The target is the Helicobacter UPF0102 protein NCTC12410_01657.

Target sequence: MPTHTPRNQSRSKGVAGEEKACKWLESKGFKILARNYCTQFGEIDIIALRDNLLHFIEVKTFAADSLSPRYAITTKKLEKIYASIDVLLFTCRDLWLATESTIPKCKHDTYAIIRTLQALHIDPQNCQYCVDALLIWGDNIELLENISLE

Starting minibinder sequence: MEEVKRLAKQARELKALVLKKIEDIAAQGQDNPEIEDLRILIELIREYARVDKQLKGAIARAEAEGYAEEVKRVFQ

Backbone model:
């Protein structure tokens, strides 16, 4: 894991990188449903919807002078993402008809997703989904769709 | 109506098992859950989803047969 004293700005760049990622995704027709969605198993960087397909997106930032960044997801990371997706879908099913006043605060991020999907008339139980990687380096952005292959 | 009651009980039990498994995994050190625990959780969630779909179908059939008020009582 490379670290630089100038990359102490990478935390700010990480926030700016994630904002850049969201704007880029929106320009490609994605609707952002959640950012930094936390579960007991980890965090999903971006949850987005396009063409009735749910995208669970890992954002990866590389040095600006990278020539050909590559990303390979580990089996352990992928299993955590799958568990988080299934918990999200379970929670959506459980809370679909709930009112905001009856939902524990720890579920409010999920409730926000539910409200957005309801406003769009999209039932997540009927959606397909995929896991993507969004690669960022310098001014370049590349989306690797469906990196799970399972 | 017997089918609705049976499936509702089964769904409640599976939901409780899912929630307990989530809590058990979280209590064991959240950063690196065992793959076996994740697989068990996934299977429980999928079983719950299967039963819930069956329950929704049974509810629709019972309501079509005139048992709408009885169905409401099951879920009070």

All structures and binding effects here are computed rather than measured, and may be mistaken.

## Mutant 1: P33F+R46N

Predicted binding with P33F+R46N worsens. In the parent sequence, loop residue P33 grazes the target's F41, K76 and K80, while R46 on helix 2 forms a salt bridge with target D86. The mutant cannot be placed reliably on the target, so its contacts are unknown. Neutral asparagine cannot make that salt bridge, but either substitution could be responsible, and neither is kept.

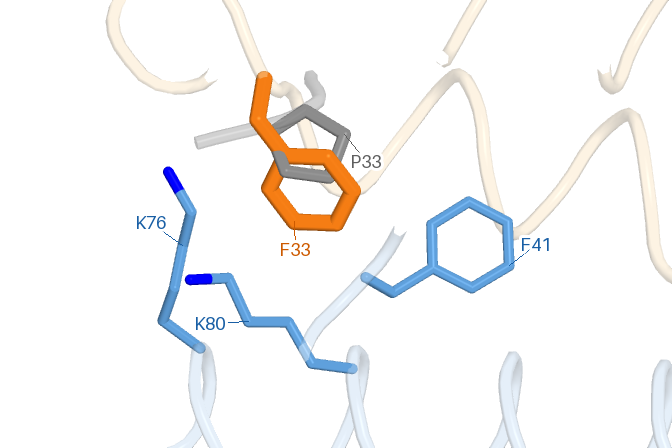
P33F near target F41, K76 and K80, with the mutant laid onto the parent's pose, the old side chain gray, the new one orange and target residues blue. Only one of the repeated predictions is pictured each time, with dashes for its possible hydrogen bonds; the discussion ignores those that don't recur across predictions.

## Mutant 2: I42R

Modelled binding to the target, given I42R, rises sharply. On binder helix 2, I42 lies against the target's A83 and D86, putting a hydrocarbon beside a carboxylate. Arginine keeps the A83 contact, reaches target Y82 and forms a salt bridge with D86. It probably suits the site because its long stem can pack while its tip pairs with the acid.

Elsewhere, binder I22 gains target V87 and binder R39 gains target E79, while the binder's Y48 and D52 stop packing against target R93. I42R joins the parent sequence.

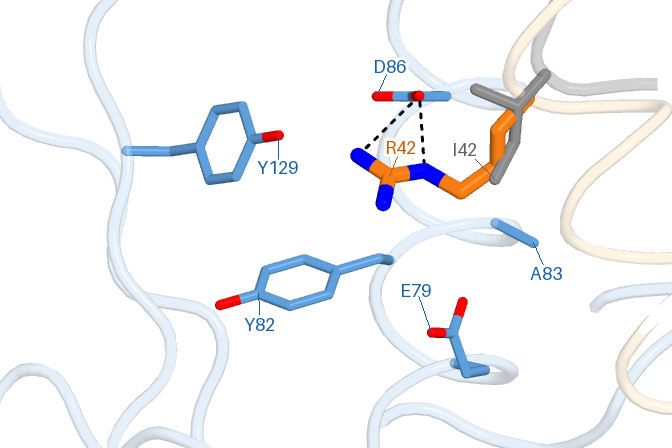
I42R with target E79, Y82, A83, D86 and Y129.

## Mutant 3: P33W+R46P

The P33W+R46P variant shows far poorer predicted binding. In the binder's loop, tryptophan lies against target F41 and K80, but the backbone hydrogen bond from P33 to target K76 goes. P46 gives up the salt bridge to target D86, and a proline inside helix 2 may also strain the backbone. Binder I45 gains target F90, while binder R39 leaves target E79. The two effects cannot be separated, and both substitutions are dropped.

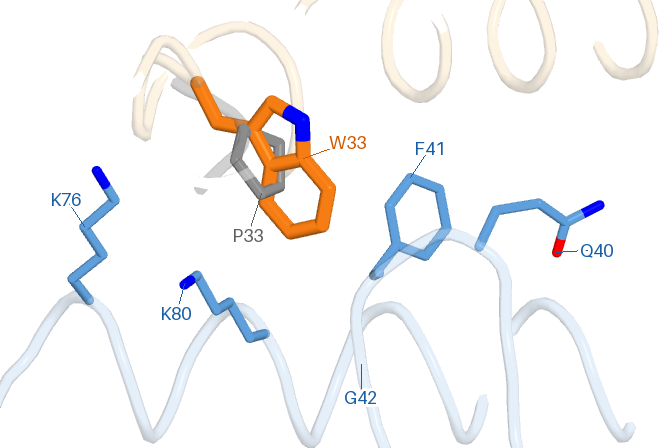
P33W with target Q40, F41, G42, K76 and K80.

## Mutant 4: K15H+A49Q

When K15H+A49Q is applied, binding is expected to weaken. K15 on binder helix 1 rests on target F90 and pairs with target D94. Histidine touches both but offers a hydrogen bond in place of the salt bridge. On helix 2, Q49 just reaches target Q125, where alanine had no partner, and binder D52 gains a hydrogen bond to the same glutamine. The lost charge pair is a plausible cause, though it is not tested alone. The parent sequence stands.

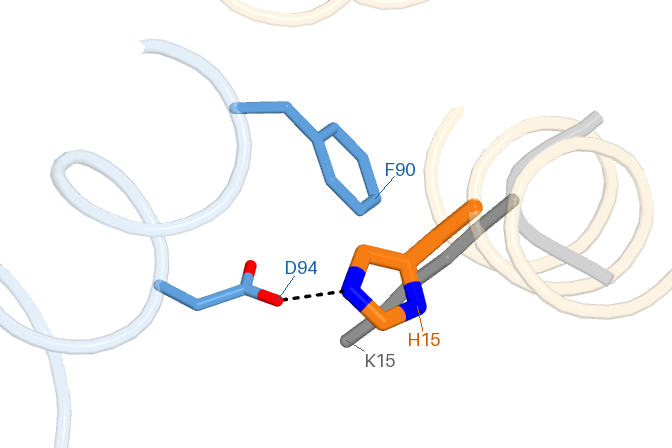
K15H beside target F90 and D94.

## Mutant 5: A11I

Computed binding with A11I worsens. Neither alanine nor isoleucine at this helix 1 position makes a lasting contact with the target, although binder R42 loses its packing against target A83. The local contacts do not explain the result, and A11 stays.

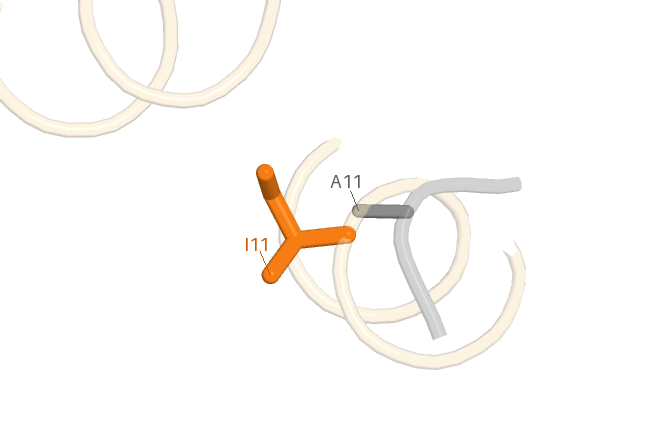
A11I, with no target residue near enough to draw.

## Mutant 6: D52N

Given D52N, predicted binding drops. D52 on binder helix 2 only brushes target Q125, whereas asparagine packs against the target's R93 and L97 and makes a backbone hydrogen bond to R93. However, the binder's I22, R42 and R46 lose their contacts with target V87, A83 and D86, respectively. The local gain seems to come at the expense of the middle of the interface, and D52 is retained.

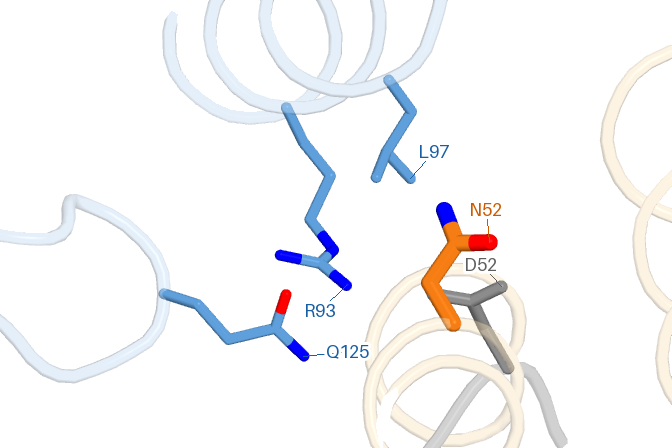
D52N with target R93, L97 and Q125.

## Mutant 7: V18Y+R46A

The V18Y+R46A variant shows much poorer modelled binding. V18 on binder helix 1 sits against target F90, where a tyrosine may be too bulky, and alanine cannot replace the salt bridge from binder R46 to target D86. Both explanations are tentative, because the substitutions come together and the mutant has no trustworthy bound structure. Neither is carried forward.

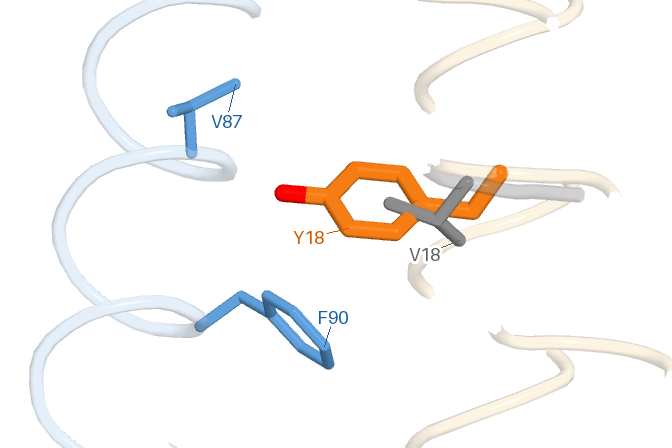
V18Y near target V87 and F90.

## Mutant 8: I35P

When I35P is applied, binding is expected to persist about unchanged. Binder I35 packs against target K76 and E79, while proline only skims E79. Other contacts shift both ways: for example, binder I45 gains target F90 and binder P33 loses its hydrogen bond to K76. These changes may cancel, and proline is generally easier to accommodate near the start of a helix, as here in helix 2. The parent sequence keeps I35.

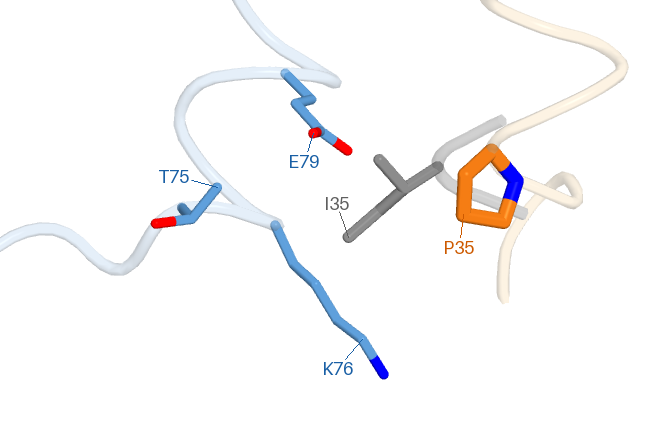
I35P with target T75, K76 and E79.

## Mutant 9: N32Q

Predicted binding with N32Q holds. In the binder's loop, N32 hydrogen bonds to target K80, whereas the longer glutamine loses that bond and makes only glancing contact with target K76. This suggests that the bond contributes little by itself. N32 remains.

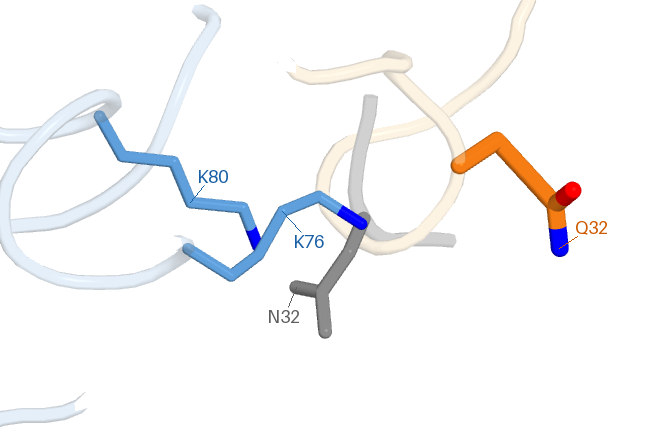
N32Q near target K76 and K80.

## Mutant 10: L38I

Computed binding to the target, given L38I, drops. L38 on binder helix 2 nestles among target F41, E79, K80 and A83, spanning a loop and a helix. Isoleucine keeps only F41 and K80, and the binder also loses the P33 hydrogen bond to target K76 and the R46 salt bridge to target D86. As the two side chains are isomers, shape is the likely issue, with leucine branching farther from the backbone. L38 stays.

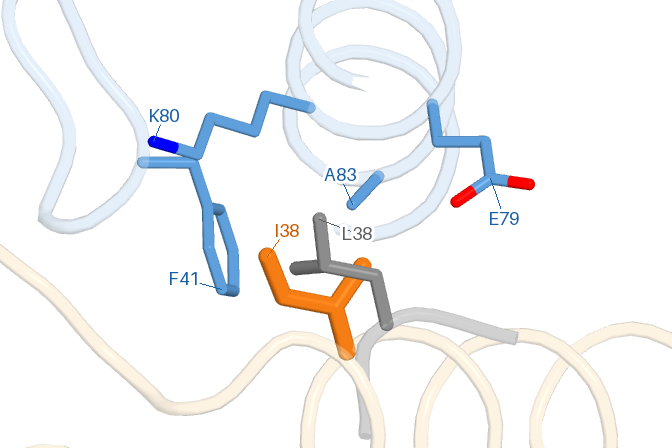
L38I among target F41, E79, K80 and A83.

## Mutant 11: L19I+N32L

The L19I+N32L variant shows poorer predicted binding. On binder helix 1, I19 meets target F90 as leucine does, but L32 in the loop loses the hydrogen bond to target K80 and finds no new partner. The binder's I22, P33 and R39 also lose contacts, while its D52 gains a hydrogen bond to target Q125. Since N32Q sheds the K80 bond without apparent cost, that loss alone is an unlikely explanation. Both substitutions are set aside.

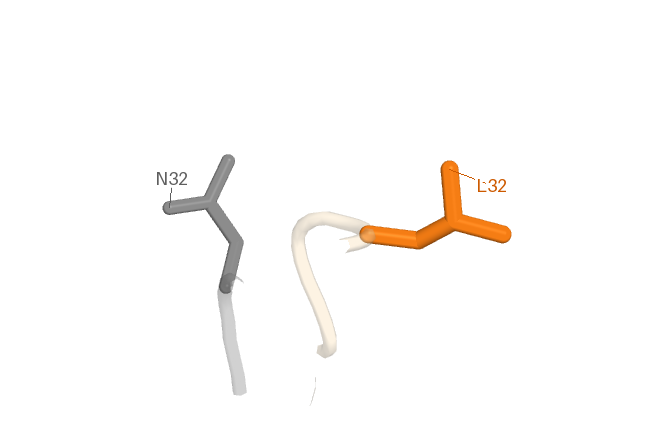
N32L, with the old binder laid onto the new pose and no target residue close enough to draw.

## Mutant 12: K53D

When K53D is applied, binding is expected to strengthen. K53 on binder helix 2 scarcely reaches target Q125, whereas aspartate forms a salt bridge with target R93. The binder's Y48 and D52 pack against R93 again and its I45 settles on target F90, although the bridge from binder R46 to target D86 is lost. An acid in place of a base near the target's arginine probably helps seat this end of the helix. K53D joins I42R in the parent sequence.

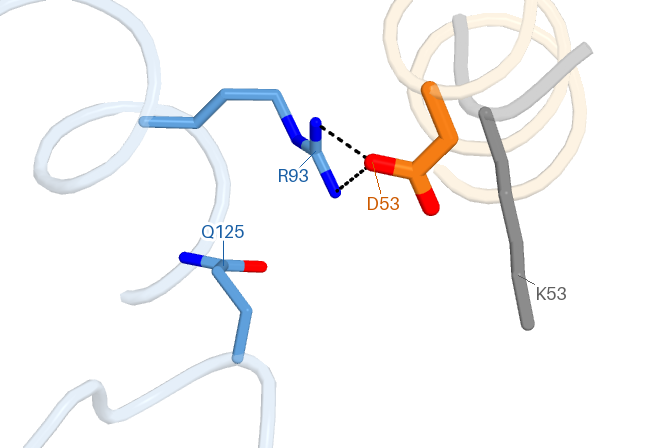
K53D with target R93 and Q125.

## Mutant 13: A26S

Modelled binding with A26S holds. Both small side chains on binder helix 1 lie against target Q40, and the added hydroxyl finds no hydrogen bond on the target, which may be why little changes. A26 is retained.

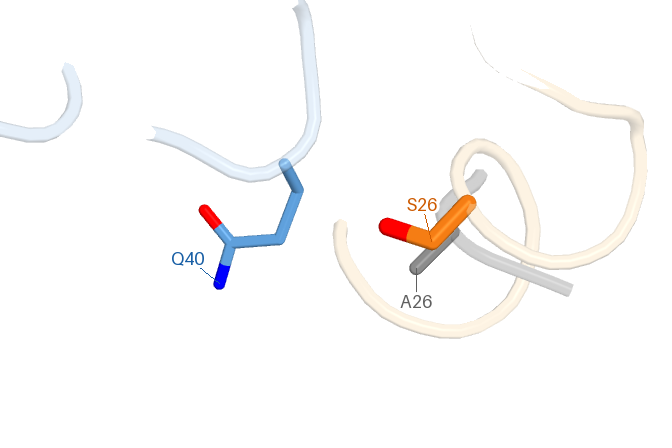
A26S beside target Q40.

## Mutant 14: Q30E+P33I

Given Q30E+P33I, predicted binding rises. Both positions are in the binder's loop. E30 keeps the packing against target F41 and the backbone hydrogen bond to target K80, but gives up glutamine's contact with target Q40 and its hydrogen bond to the backbone of target T39. I33 trades packing against target K76 for F41, while preserving the K80 contact and the backbone hydrogen bond to K76.

Extra hydrophobic cover for F41 may help. W33 also reaches that ring, but without the K76 bond and alongside R46P. Neither substitution here is tested alone, so the credit goes to the pair, and both enter the parent sequence.

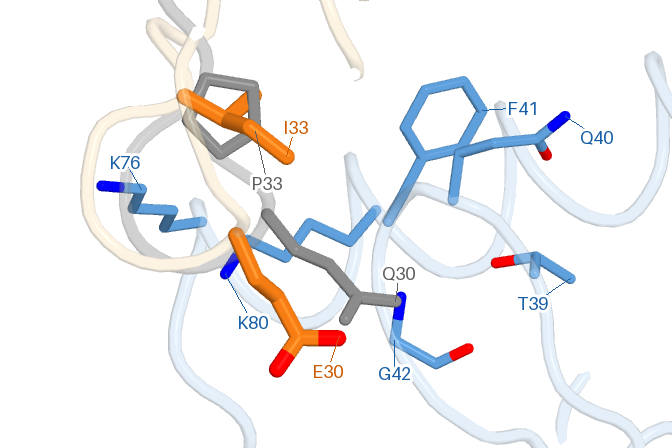
Q30E+P33I with target T39, Q40, F41, G42, K76 and K80.

## Mutant 15: L19Y

The L19Y variant shows essentially unchanged computed binding. Tyrosine on binder helix 1 keeps leucine's contact with target F90 and adds hydrogen bonds to target D94 and K107. These bring no evident benefit, perhaps because they only replace bonds to water. L19 stays.

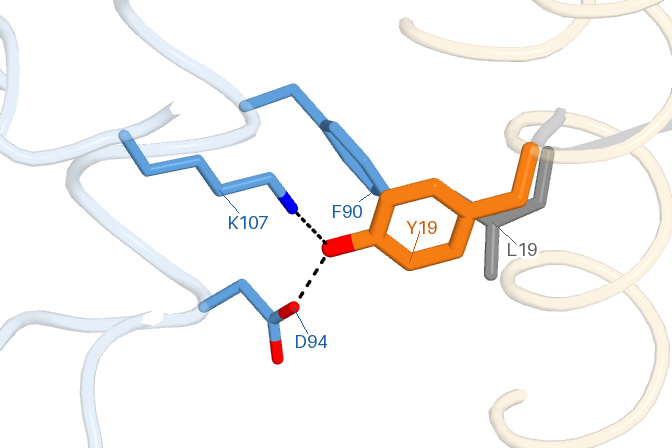
L19Y with target F90, D94 and K107.

## Mutant 16: E30H

When E30H is applied, binding is expected to remain much the same. Histidine in the binder's loop preserves the packing against target F41 and the backbone hydrogen bond to target K80, and adds a bond to the backbone of target Q40. A negative charge therefore seems unnecessary at this position. The parent sequence keeps E30.

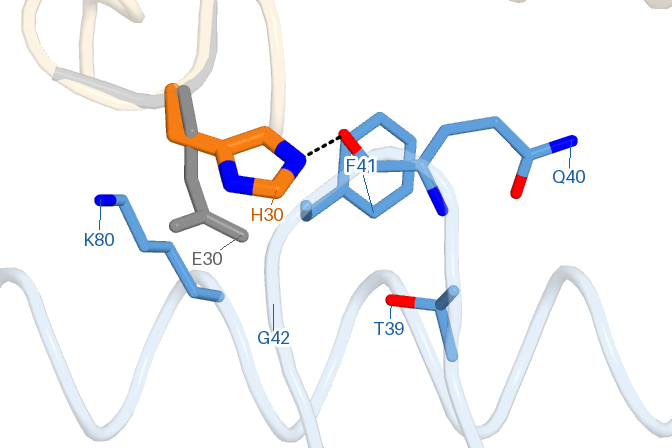
E30H with target T39, Q40, F41, G42 and K80.

## Mutant 17: L19Q

Predicted binding with L19Q holds. Glutamine rests on target F90, as leucine and tyrosine do, so this helix 1 position appears to accept quite different side chains against the ring. L19 is again retained.

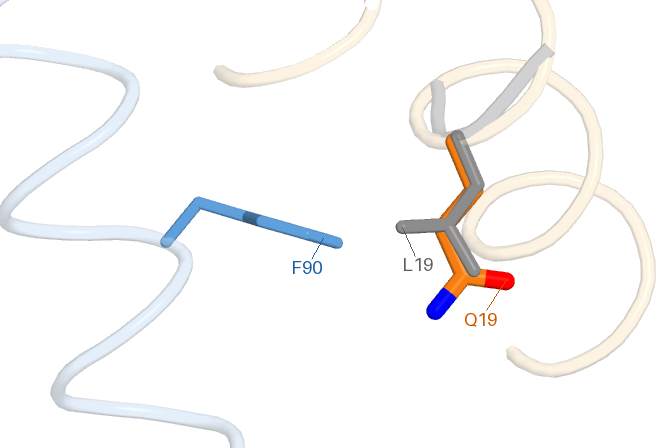
L19Q beside target F90.

## Mutant 18: I22F+D31Q

Modelled binding to the target, given I22F+D31Q, drops. On binder helix 1, phenylalanine keeps isoleucine's contacts with target Q40 and V87 and adds target F41. Binder loop residue 31 only grazes target K76, before and after. The larger ring may crowd the site, or removing an acid near the target's lysines may cost some attraction, but the contacts do not settle it. Neither substitution is kept.

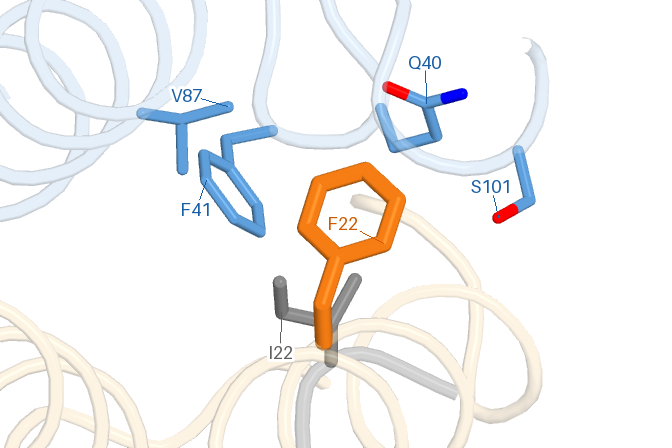
I22F with target Q40, F41, V87 and S101.

## The resulting design

The best design overall is mutant 14, which carries Q30E+P33I+I42R+K53D. It is predicted to bind far better than the starting sequence, and its interface is modelled with confidence.

Final sequence: MEEVKRLAKQARELKALVLKKIEDIAAQGEDNIEIEDLRILRELIREYARVDDQLKGAIARAEAEGYAEEVKRVFQ

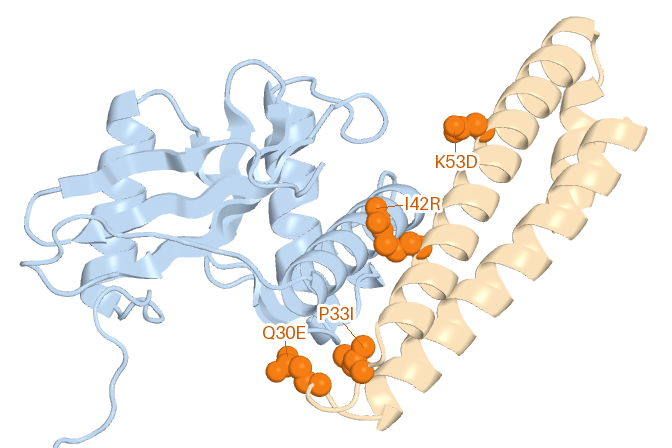
The whole final complex, with the target pale blue, the binder pale orange and the side chains that differ from the start as orange spheres.

## What this target wants from a binder

The predictions favor a helix 2 whose charges complement those along the target's helix. The clearest preferences, each shown by a single substitution, are arginine at binder position 42, against target Y82, A83 and D86, and aspartate at 53, facing target R93. In the final model, the binder's K15, R39 and D52 add salt bridges to target D94, E79 and R93, respectively.

Hydrophobic packing centers on the target's F41 and F90. The binder's I25, I33, L38 and L41 surround F41, with leucine preferred to isoleucine at 38, and I33 favored in combination with E30. Its V18, L19, I45 and Y48 cover F90, and its I22 lies between the two patches. The binder's loop holds target K76 and K80 through backbone hydrogen bonds. Binder positions 19, 26, 30, 32 and 35 tolerate the single substitutions tried, and extra hydrogen bonds at 19 or 30 bring no predicted gain.

The predictions argue against isoleucine at binder position 11 or 38 and asparagine at 52. With less certainty, since these changes come only in pairs, they also disfavor aromatic rings at 18, 22 and 33 and the replacement of K15 or R46, although the final design does without the R46 salt bridge. A new local contact is best weighed against what the rest of the interface gives up for it.